# Designing an antibody against a GNAT family acetyltransferase

How can an antibody grip a surface where acidic, basic and oily side chains lie side by side? This site on an acetyltransferase (GNAT) family protein from Bacillota poses that problem across several strands and their neighbouring loops. Covering nonpolar groups is generally favourable, but polar groups give up water when buried and need new partners.

Target sequence: MKSINLINGYKIKLISVDNHKIVDELCEKCSDYYILHAGILPSKEEIDEIFNALPTNKNYEDKFVLGIYKFDNELVGIIDIVRDFPTVGEWMLGLMLIEPQERGNGLGKIIHEALVEWAINLGAKSFRIGVIEENTKGINFWSALGYTKIKEVTMDFAEKTHIVNVMTLQPL

Starting antibody Fv: VH: QITLKESGPTLVKPTQTLTLTCTVSGFSLTDKSVNWIRQPPGKALEWLGVIWRNGNKRYNAAFMSRLTITKDNSKNQVVLTMNNMDPVDTATYYCARLNQEYFDSLMDYWGQGTLVTVSS VL: DIQMTQSPSSLSASVGDRVTITCKASQDIYILVAWYQQKPGKAPKLLIYDASVRYTGVPDRFSGSGYGTDFTFTISSLQPEDIATYFCQQSYRGTVTFGQGTKLEIK

Co-folded model of the target and the binder:
Amino acid sequence: MKSINLINGYKIKLISVDNHKIVDELCEKCSDYYILHAGILPSKEEIDEIFNALPTNKNYEDKFVLGIYKFDNELVGIIDIVRDFPTVGEWMLGLMLIEPQERGNGLGKIIHEALVEWAINLGAKSFRIGVIEENTKGINFWSALGYTKIKEVTMDFAEKTHIVNVMTLQPL
Amino acid sequence: QITLKESGPTLVKPTQTLTLTCTVSGFSLTDKSVNWIRQPPGKALEWLGVIWRNGNKRYNAAFMSRLTITKDNSKNQVVLTMNNMDPVDTATYYCARLNQEYFDSLMDYWGQGTLVTVSS
Amino acid sequence: DIQMTQSPSSLSASVGDRVTITCKASQDIYILVAWYQQKPGKAPKLLIYDASVRYTGVPDRFSGSGYGTDFTFTISSLQPEDIATYFCQQSYRGTVTFGQGTKLEIK
């Protein structure tokens, strides 16, 4: 994947697995996400799973861990996305974290538009996400981008149990 | 080689406590959740409850005052305890794996079941 | 509590017939319906989940459809080995309820 240039000097590019320290720092800044979802701060093992988790029957060539960088190369966001899962043309957006200070200014929409354009060029027909019911801001964000709910799944996370809204955007 | 097997007494007297053990193989209880379900002879299936990977539980409201589900991850065992048994609790008791990968949720593997008769 | 009302309660059909069984949920449950086959003395076997998705290894003569409250299970061409009781199941919001079952017999 080539670097994608965004408005105002932001960039999207692959994060190297060797760059754990800057990812650890970003995840610590996003403690609100982890407390809401898991009830605890992320362990190093949970942060490593951003890079290491893979669906059954997929290879790491289908997994993209992308960083959102400012003009000064500060990492301000991370994206975990798997192509062609569960089926060809469907892409699973497993995580989208943006540092709290970078939220609420339209950056998320700009990132998503760039991701859609990039994914379409690689054969994507739809995106699929899961949003816990308690994350009302997230639900509103994804709904405003055109995602619609297709099911609910009750799932456990570290110390919590959540109802997850499964939402899809199709056609892209 | 995913299996679940229910074990415990086949005969219980009214007012006694039933304890059943589900022993699992081919998967980890830290990776998959387990349901308990029963079926009275000739009748519909009745869901009793679930114990999730993290140890959280949910019980059917009709049974929750007498029902406890616990597990031991290292022994691959899930235990059902039901107090104050009555003849209407006579049923085949099943444990079933709940598979929840990437927002799917399905009971994909079931034990063969164990018939528990409640009579004096 | 979500009730699943299944119909018919019993059904007799010939080999090669198309068989249709329905379930009605007491409230909107999106697509969260599964269908099971249970043969006498055996545990249930999962056939369909998410209303329409065939479980691995299930023959394509078995299908499901529906959304919201009304759900349908179909066997497109009945085979002798399909003699069983069939159940629908909901799993909306972390609780589970089964339909009463449909006993299917061959004429």

Antibody residues carry HC for the heavy chain or LC for the light chain, and residues without a chain label belong to the target. Numbering runs sequentially along each chain, without an antibody numbering scheme.

All structures here are predicted, and the binding verdicts are computed from them rather than measured. Each variant is built on, and compared with, the best design so far.

## The heavy-chain loops

Does HC S105G retain, exceed or fall short of the starting design's predicted binding?

Result: It falls far short. HC Ser105, in CDR-H3, only grazes target Val153, as does the glycine, so direct contact explains little. Nearby, HC Phe103 loses its backbone hydrogen bond to Lys151 and its contact with Val166, although other contacts form elsewhere. Glycine's flexibility may unsettle the loop.

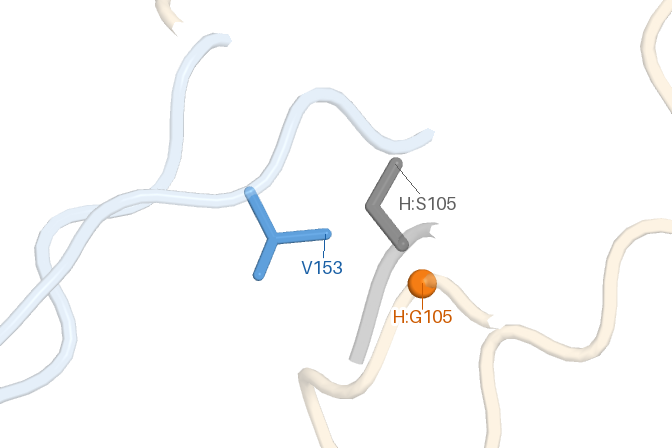
HC S105G beside target Val153, with the old side chain gray, the new one orange and target residues blue. Here and below, any dashes link polar atoms that lie close in one sampled model; the text follows the consensus of the predictions, so the two can differ.

Is predicted binding enhanced by HC N54E/F103D?

Result: No, it is greatly diminished, and the antibody has no reliable placement. In the starting design, HC Asn54 hydrogen-bonds to the backbone of Phe157, Ala158 and Lys160, while HC Phe103 nestles among Met92, Gly130, Met155, Val164 and Val166. A carboxylate would probably suit that oily patch poorly, but either mutation could be responsible.

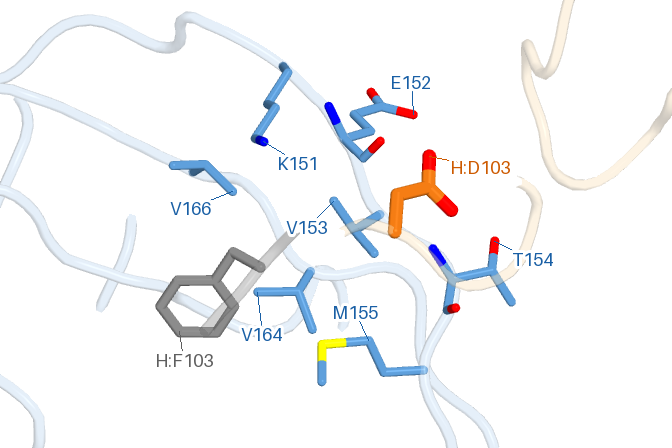
HC F103D, laid onto the earlier pose, near target Met155, Val164 and Val166.

## Around target Lys151

How would you rate HC D104N for predicted binding: helps, hurts or neutral?

Result: It hurts. HC Asp104 forms a salt bridge with Lys151 on a target strand. Asparagine has a similar shape without the charge, and the antibody adopts a different pose, in which HC Asn104 hydrogen-bonds to the backbone of Met1. The charge appears to help position this design.

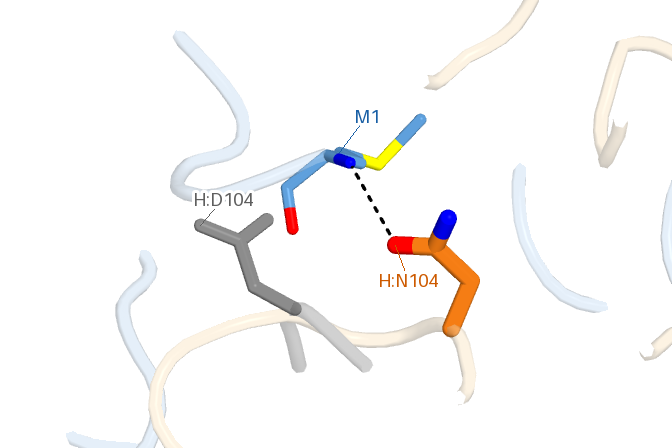
HC D104N near target Met1, with the old binder laid onto the new pose.

Does LC D50W make the antibody a less effective binder in the prediction?

Result: Yes, far less effective. LC Asp50, in CDR-L2, also pairs with Lys151. Tryptophan removes that charge and adds a bulky ring, either of which could explain why no dependable complex emerges.

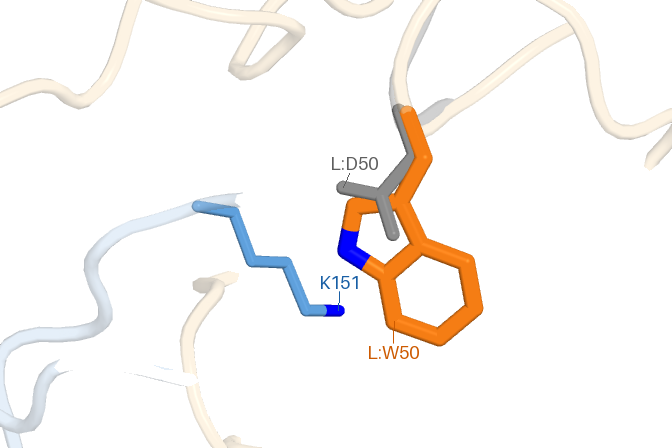
LC D50W, laid onto the earlier pose, beside target Lys151.

## The Thr154 strand and its surroundings

Does computed binding rise after HC Q100Y/Y102I?

Result: No, it falls sharply, and the pose becomes uncertain. HC Gln100 originally hydrogen-bonds to the Thr154 backbone, while HC Tyr102 lies against Leu54, Pro55, Phe85 and Met92. Tyrosine may not reproduce the amide's bond, and isoleucine may not span the ring's contact area. This variant cannot separate those effects.

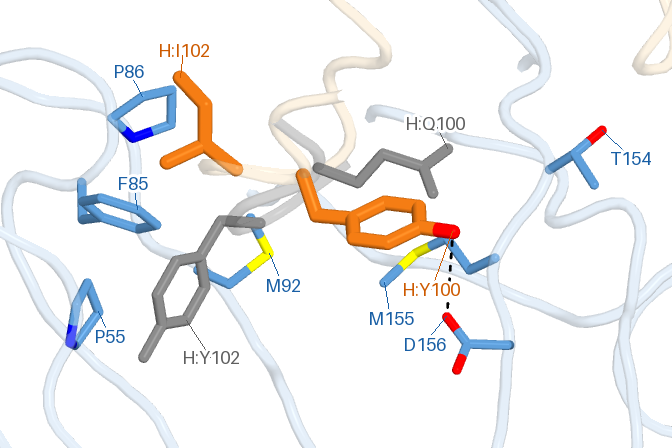
HC Q100Y/Y102I with target Pro55, Phe85, Met92 and Thr154.

Does HC N54D/LC D50Y retain, exceed or fall short of the modelled binding of the best design so far?

Result: It falls far short, with no trustworthy pose. Unlike HC Asn54, aspartate cannot donate a side-chain hydrogen bond to the target loop's backbone. Replacing LC Asp50 again removes a charged partner of Lys151. Both are plausible causes.

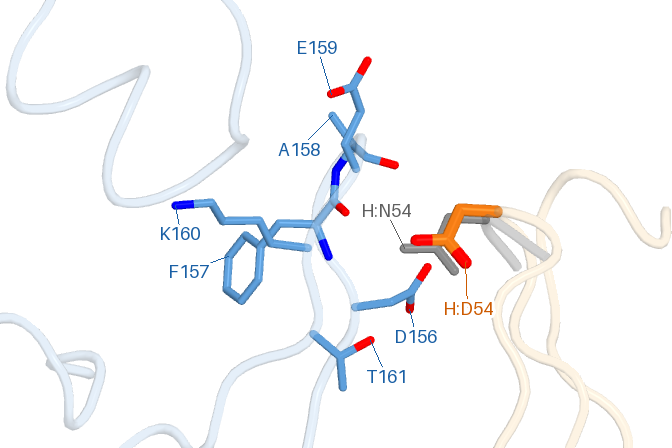
HC N54D, laid onto the earlier pose, beside target Asp156 through Thr161.

Is predicted binding enhanced by HC N56Y/LC G94H?

Result: No, it is much diminished. Before mutation, HC Asn56 hydrogen-bonds to Thr161, and the backbone of LC Gly94 bonds to Thr154. Both replacements bring rings that might crowd these close approaches, but there is no reliable structure to confirm it.

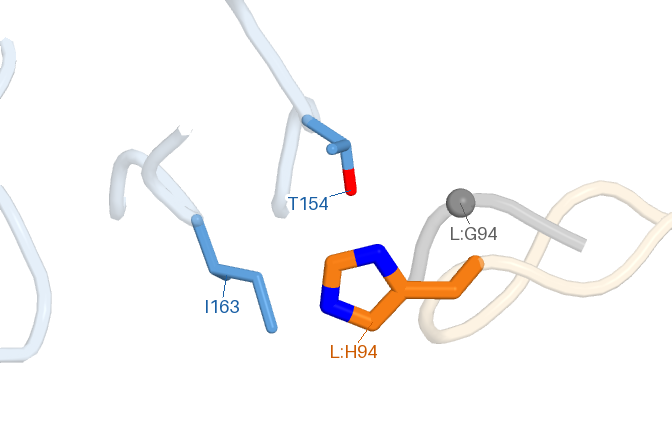
LC G94H, laid onto the earlier pose, near target Thr154 and Ile163.

How would you rate HC W52F for predicted binding: helps, hurts or neutral?

Result: It helps, and this variant replaces the starting design as the best design so far. Both rings rest against Thr154, Asp156 and Thr161, so the contacts do not explain the gain. The smaller phenyl ring may fit this part of CDR-H2 more comfortably.

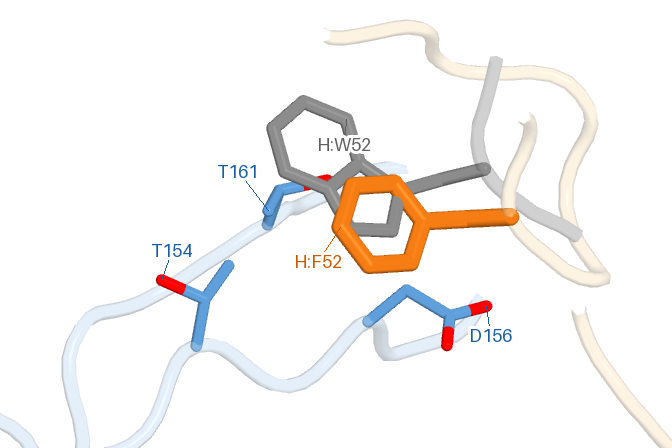
HC W52F against target Thr154, Asp156 and Thr161.

## CDR-H3 and its light-chain neighbours

Does HC D104N/LC Y30G make the antibody a less effective binder in the prediction?

Result: Yes, far less effective, with no settled placement. HC Asp104 supplies a salt bridge to Lys151, and LC Tyr30 covers the adjacent Lys149 and Ile150. Removing both the charge and the ring probably weakens the hold on this strand.

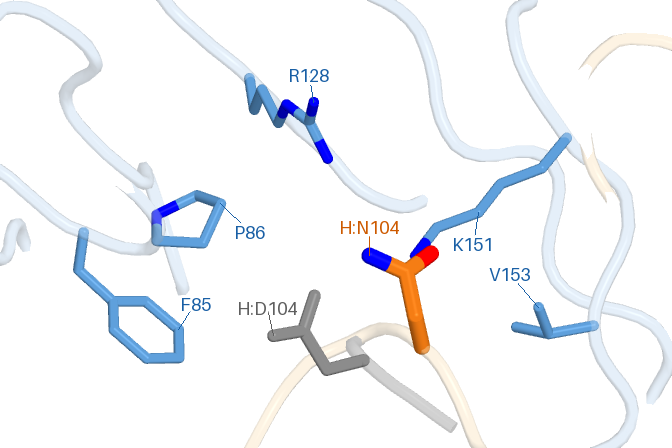
HC D104N from the paired variant, laid onto the earlier pose, near target Phe85, Arg128 and Lys151.

Does computed binding rise after HC D104N alone, now that HC Phe52 is in place?

Result: No, it falls steeply, and the pose is again unreliable. Replacing this charged partner of Lys151 is costly here even with LC Tyr30 intact. The previous loss therefore cannot be pinned on LC Y30G.

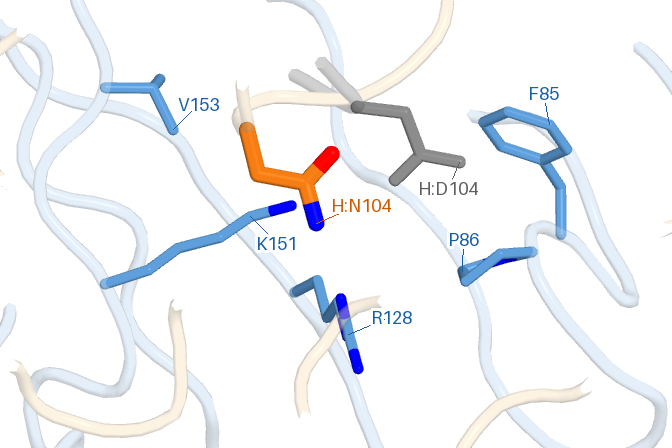
HC D104N alone, laid onto the earlier pose, near target Phe85, Arg128 and Lys151.

Does HC E101P retain, exceed or fall short of the predicted binding of the best design so far?

Result: It roughly retains it, and is not carried forward. HC Glu101 touches Pro55 and Thr56 and hydrogen-bonds to the latter's side chain and backbone. Proline keeps only the Pro55 contact, while HC Asn54 gains one with Ala158. The lost bonds may be worth little, or proline's rigidity may compensate.

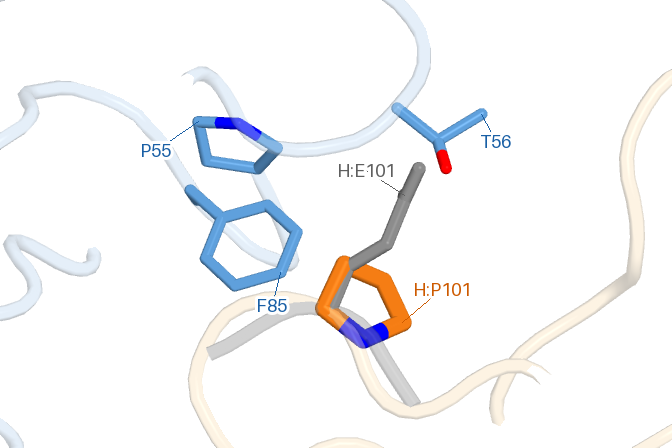
HC E101P near target Pro55, Thr56 and Phe85.

Is predicted binding enhanced by HC E101D/LC Y92E?

Result: Yes, it is enhanced, and both mutations are carried forward. The shorter HC Asp101 keeps the Pro55 contact and the Thr56 hydrogen bonds, and HC Asn99 now bonds to Thr56 too. LC Tyr92 touches and hydrogen-bonds to Glu152, whereas LC Glu92 bonds to that residue's backbone, despite bringing like charges close together.

LC Tyr30 also gains contact with Glu152, while HC Phe103 leaves Val166 and LC Ile31 leaves Lys151. The revised hydrogen bonding may outweigh the repulsion, but neither mutation can be credited alone.

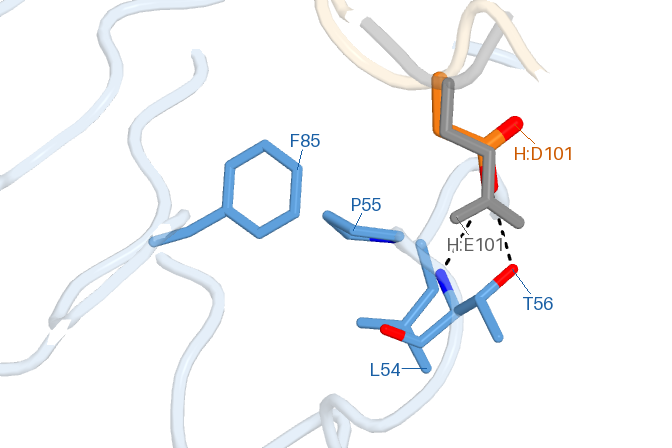
HC E101D near target Leu54, Pro55, Thr56 and Phe85.

## The charged residues and neighbouring nonpolar patches

How would you rate LC Y30F/R93Y for predicted binding: helps, hurts or neutral?

Result: It hurts greatly, leaving no convincing pose. LC Tyr30 lies along Lys149 through Glu152. LC Arg93 forms salt bridges with Glu133 and Glu152, leans on Ile163, and bonds through its backbone to Glu152 and Thr154. Losing its charge seems more disruptive than losing a hydroxyl, although the mutations are not separated here.

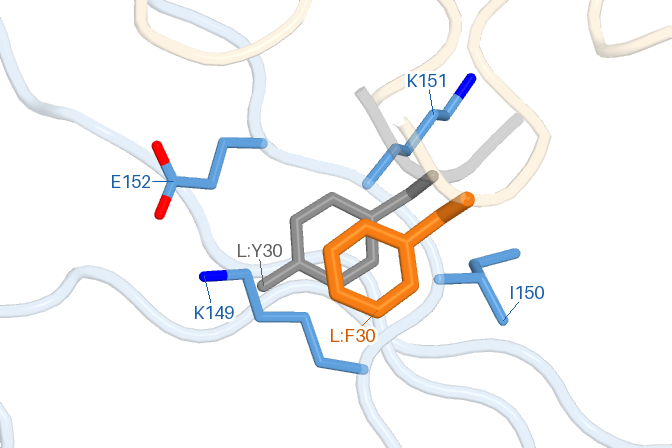
LC Y30F along target Lys149, Ile150, Lys151 and Glu152.

Does HC R53H/D104W make the antibody a less effective binder in the prediction?

Result: Yes, far less effective, and its position is unresolved. HC Arg53 pairs with Asp156 and hydrogen-bonds to its backbone, while HC Asp104 pairs with Lys151 and touches Phe85. Histidine is shorter and mostly neutral, and tryptophan is bulky and uncharged, so neither is likely to preserve the charge pairing.

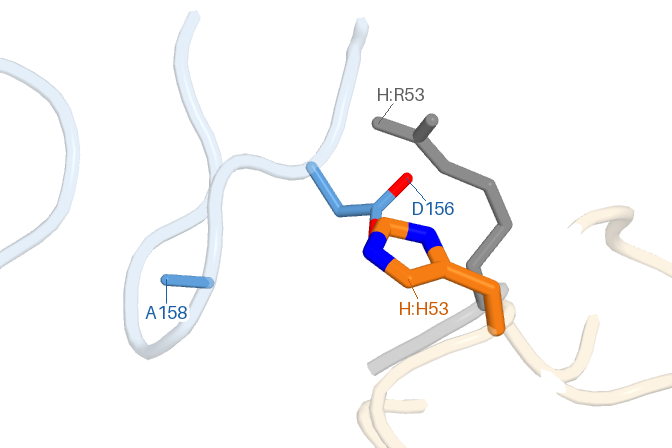
HC R53H, laid onto the earlier pose, near target Asp156 and Ala158.

Does computed binding rise after HC D104N/LC V53I?

Result: Yes, it rises, and both mutations join the best design so far. HC Asn104 stays against Phe85 and exchanges the Lys151 salt bridge for a hydrogen bond. LC Val53 touches only Thr87, whereas the larger isoleucine also reaches Pro86.

HC D104N alone lowers predicted binding in the earlier designs, so context seems to matter. The added nonpolar contact, the intervening HC E101D/LC Y92E mutations, or both may steady the pose enough for a neutral amide to serve.

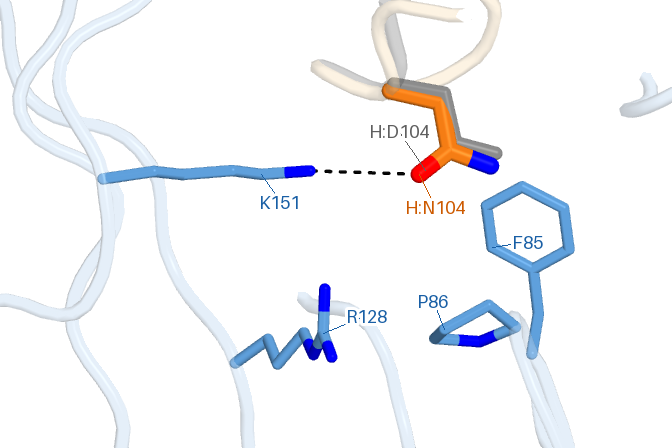
HC D104N among target Phe85, Pro86, Arg128 and Lys151.

Does LC R93F retain, exceed or fall short of the modelled binding of the best design so far?

Result: It falls short. Phenylalanine still touches Glu152, but loses arginine's salt bridges, backbone hydrogen bonds and Ile163 contact. LC Tyr30 also parts from Lys151 and Glu152, and LC Tyr67 loses its bond to the Lys149 backbone, although HC Phe52 regains Thr161. Arginine appears to hold the light chain against this strand.

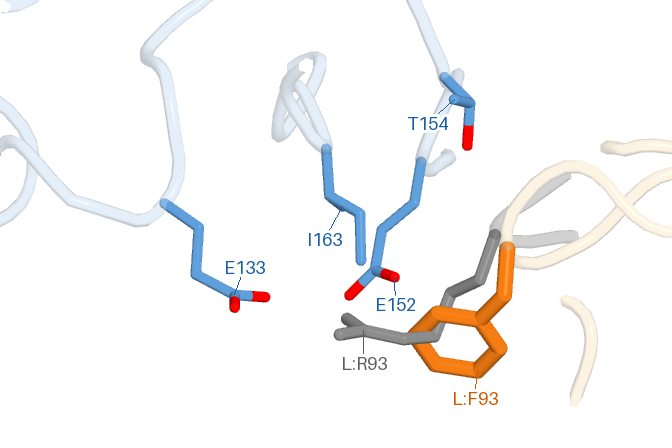
LC R93F near target Glu133, Glu152, Thr154 and Ile163.

Is predicted binding enhanced by HC F103L/LC R93I?

Result: No, it is greatly diminished. HC Leu103 keeps Met92 and Met155, trades Gly130 and Val164 for Val166, and bonds through its backbone to Lys151. LC Ile93 lacks the salt bridges and merely brushes Glu152 and Thr154. HC Asp101 also lets go of Pro55 and Thr56. The disturbance seems widespread, and leucine's share in it is unknown.

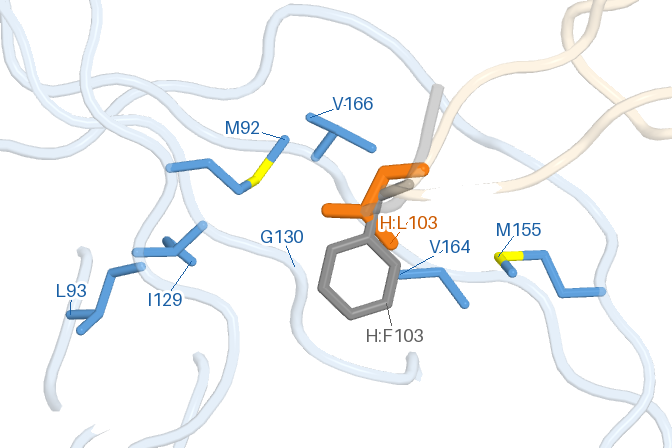
HC F103L among target Met92, Gly130, Met155, Val164 and Val166.

## The whole interface

The best design overall combines HC W52F/E101D/D104N with LC V53I/Y92E. Its predicted binding is far better than the starting design's, and its interface is modelled with confidence.

Final sequence: VH: QITLKESGPTLVKPTQTLTLTCTVSGFSLTDKSVNWIRQPPGKALEWLGVIFRNGNKRYNAAFMSRLTITKDNSKNQVVLTMNNMDPVDTATYYCARLNQDYFNSLMDYWGQGTLVTVSS VL: DIQMTQSPSSLSASVGDRVTITCKASQDIYILVAWYQQKPGKAPKLLIYDASIRYTGVPDRFSGSGYGTDFTFTISSLQPEDIATYFCQQSERGTVTFGQGTKLEIK

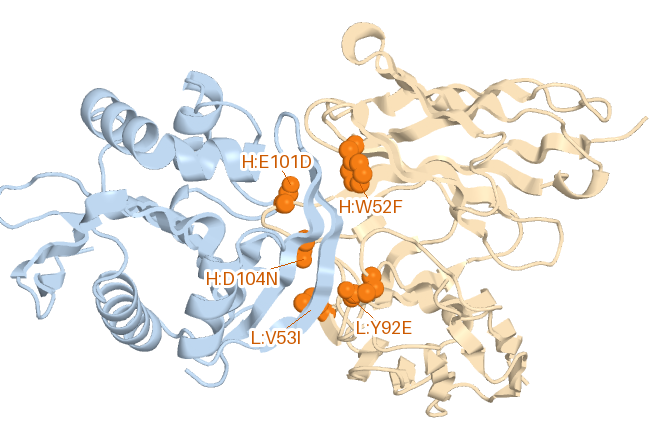
The final complex, with the target pale blue, the binder pale orange and side chains that differ from the start as orange spheres.

What does this target want from a binder? The predictions favour keeping aromatic CDR-H3 side chains on its nonpolar patches: HC Tyr102 against Pro55, Phe85 and Met92, and HC Phe103 against Met92, Met155 and Val164. They also favour HC Arg53 opposite Asp156 and amides at HC 54, 56 and 100 for hydrogen bonding. All these positions are mutated only in pairs, so their individual importance is inferred.

Single mutations give clearer support for a positive LC Arg93 beside Glu133 and Glu152, a small acidic LC Asp50 facing Lys151 and Arg128, and phenylalanine over tryptophan at HC 52. HC Asp101 with LC Glu92, and HC Asn104 with LC Ile53, are favoured as combinations.

The predictions argue against glycine at HC 105, bulky or oily replacements for the salt-bridging residues and, more tentatively, charge at HC 103 or rings at HC 56 and LC 94. At HC 104 they favour a small polar partner for Lys151, with asparagine gaining over aspartate only alongside the other final mutations.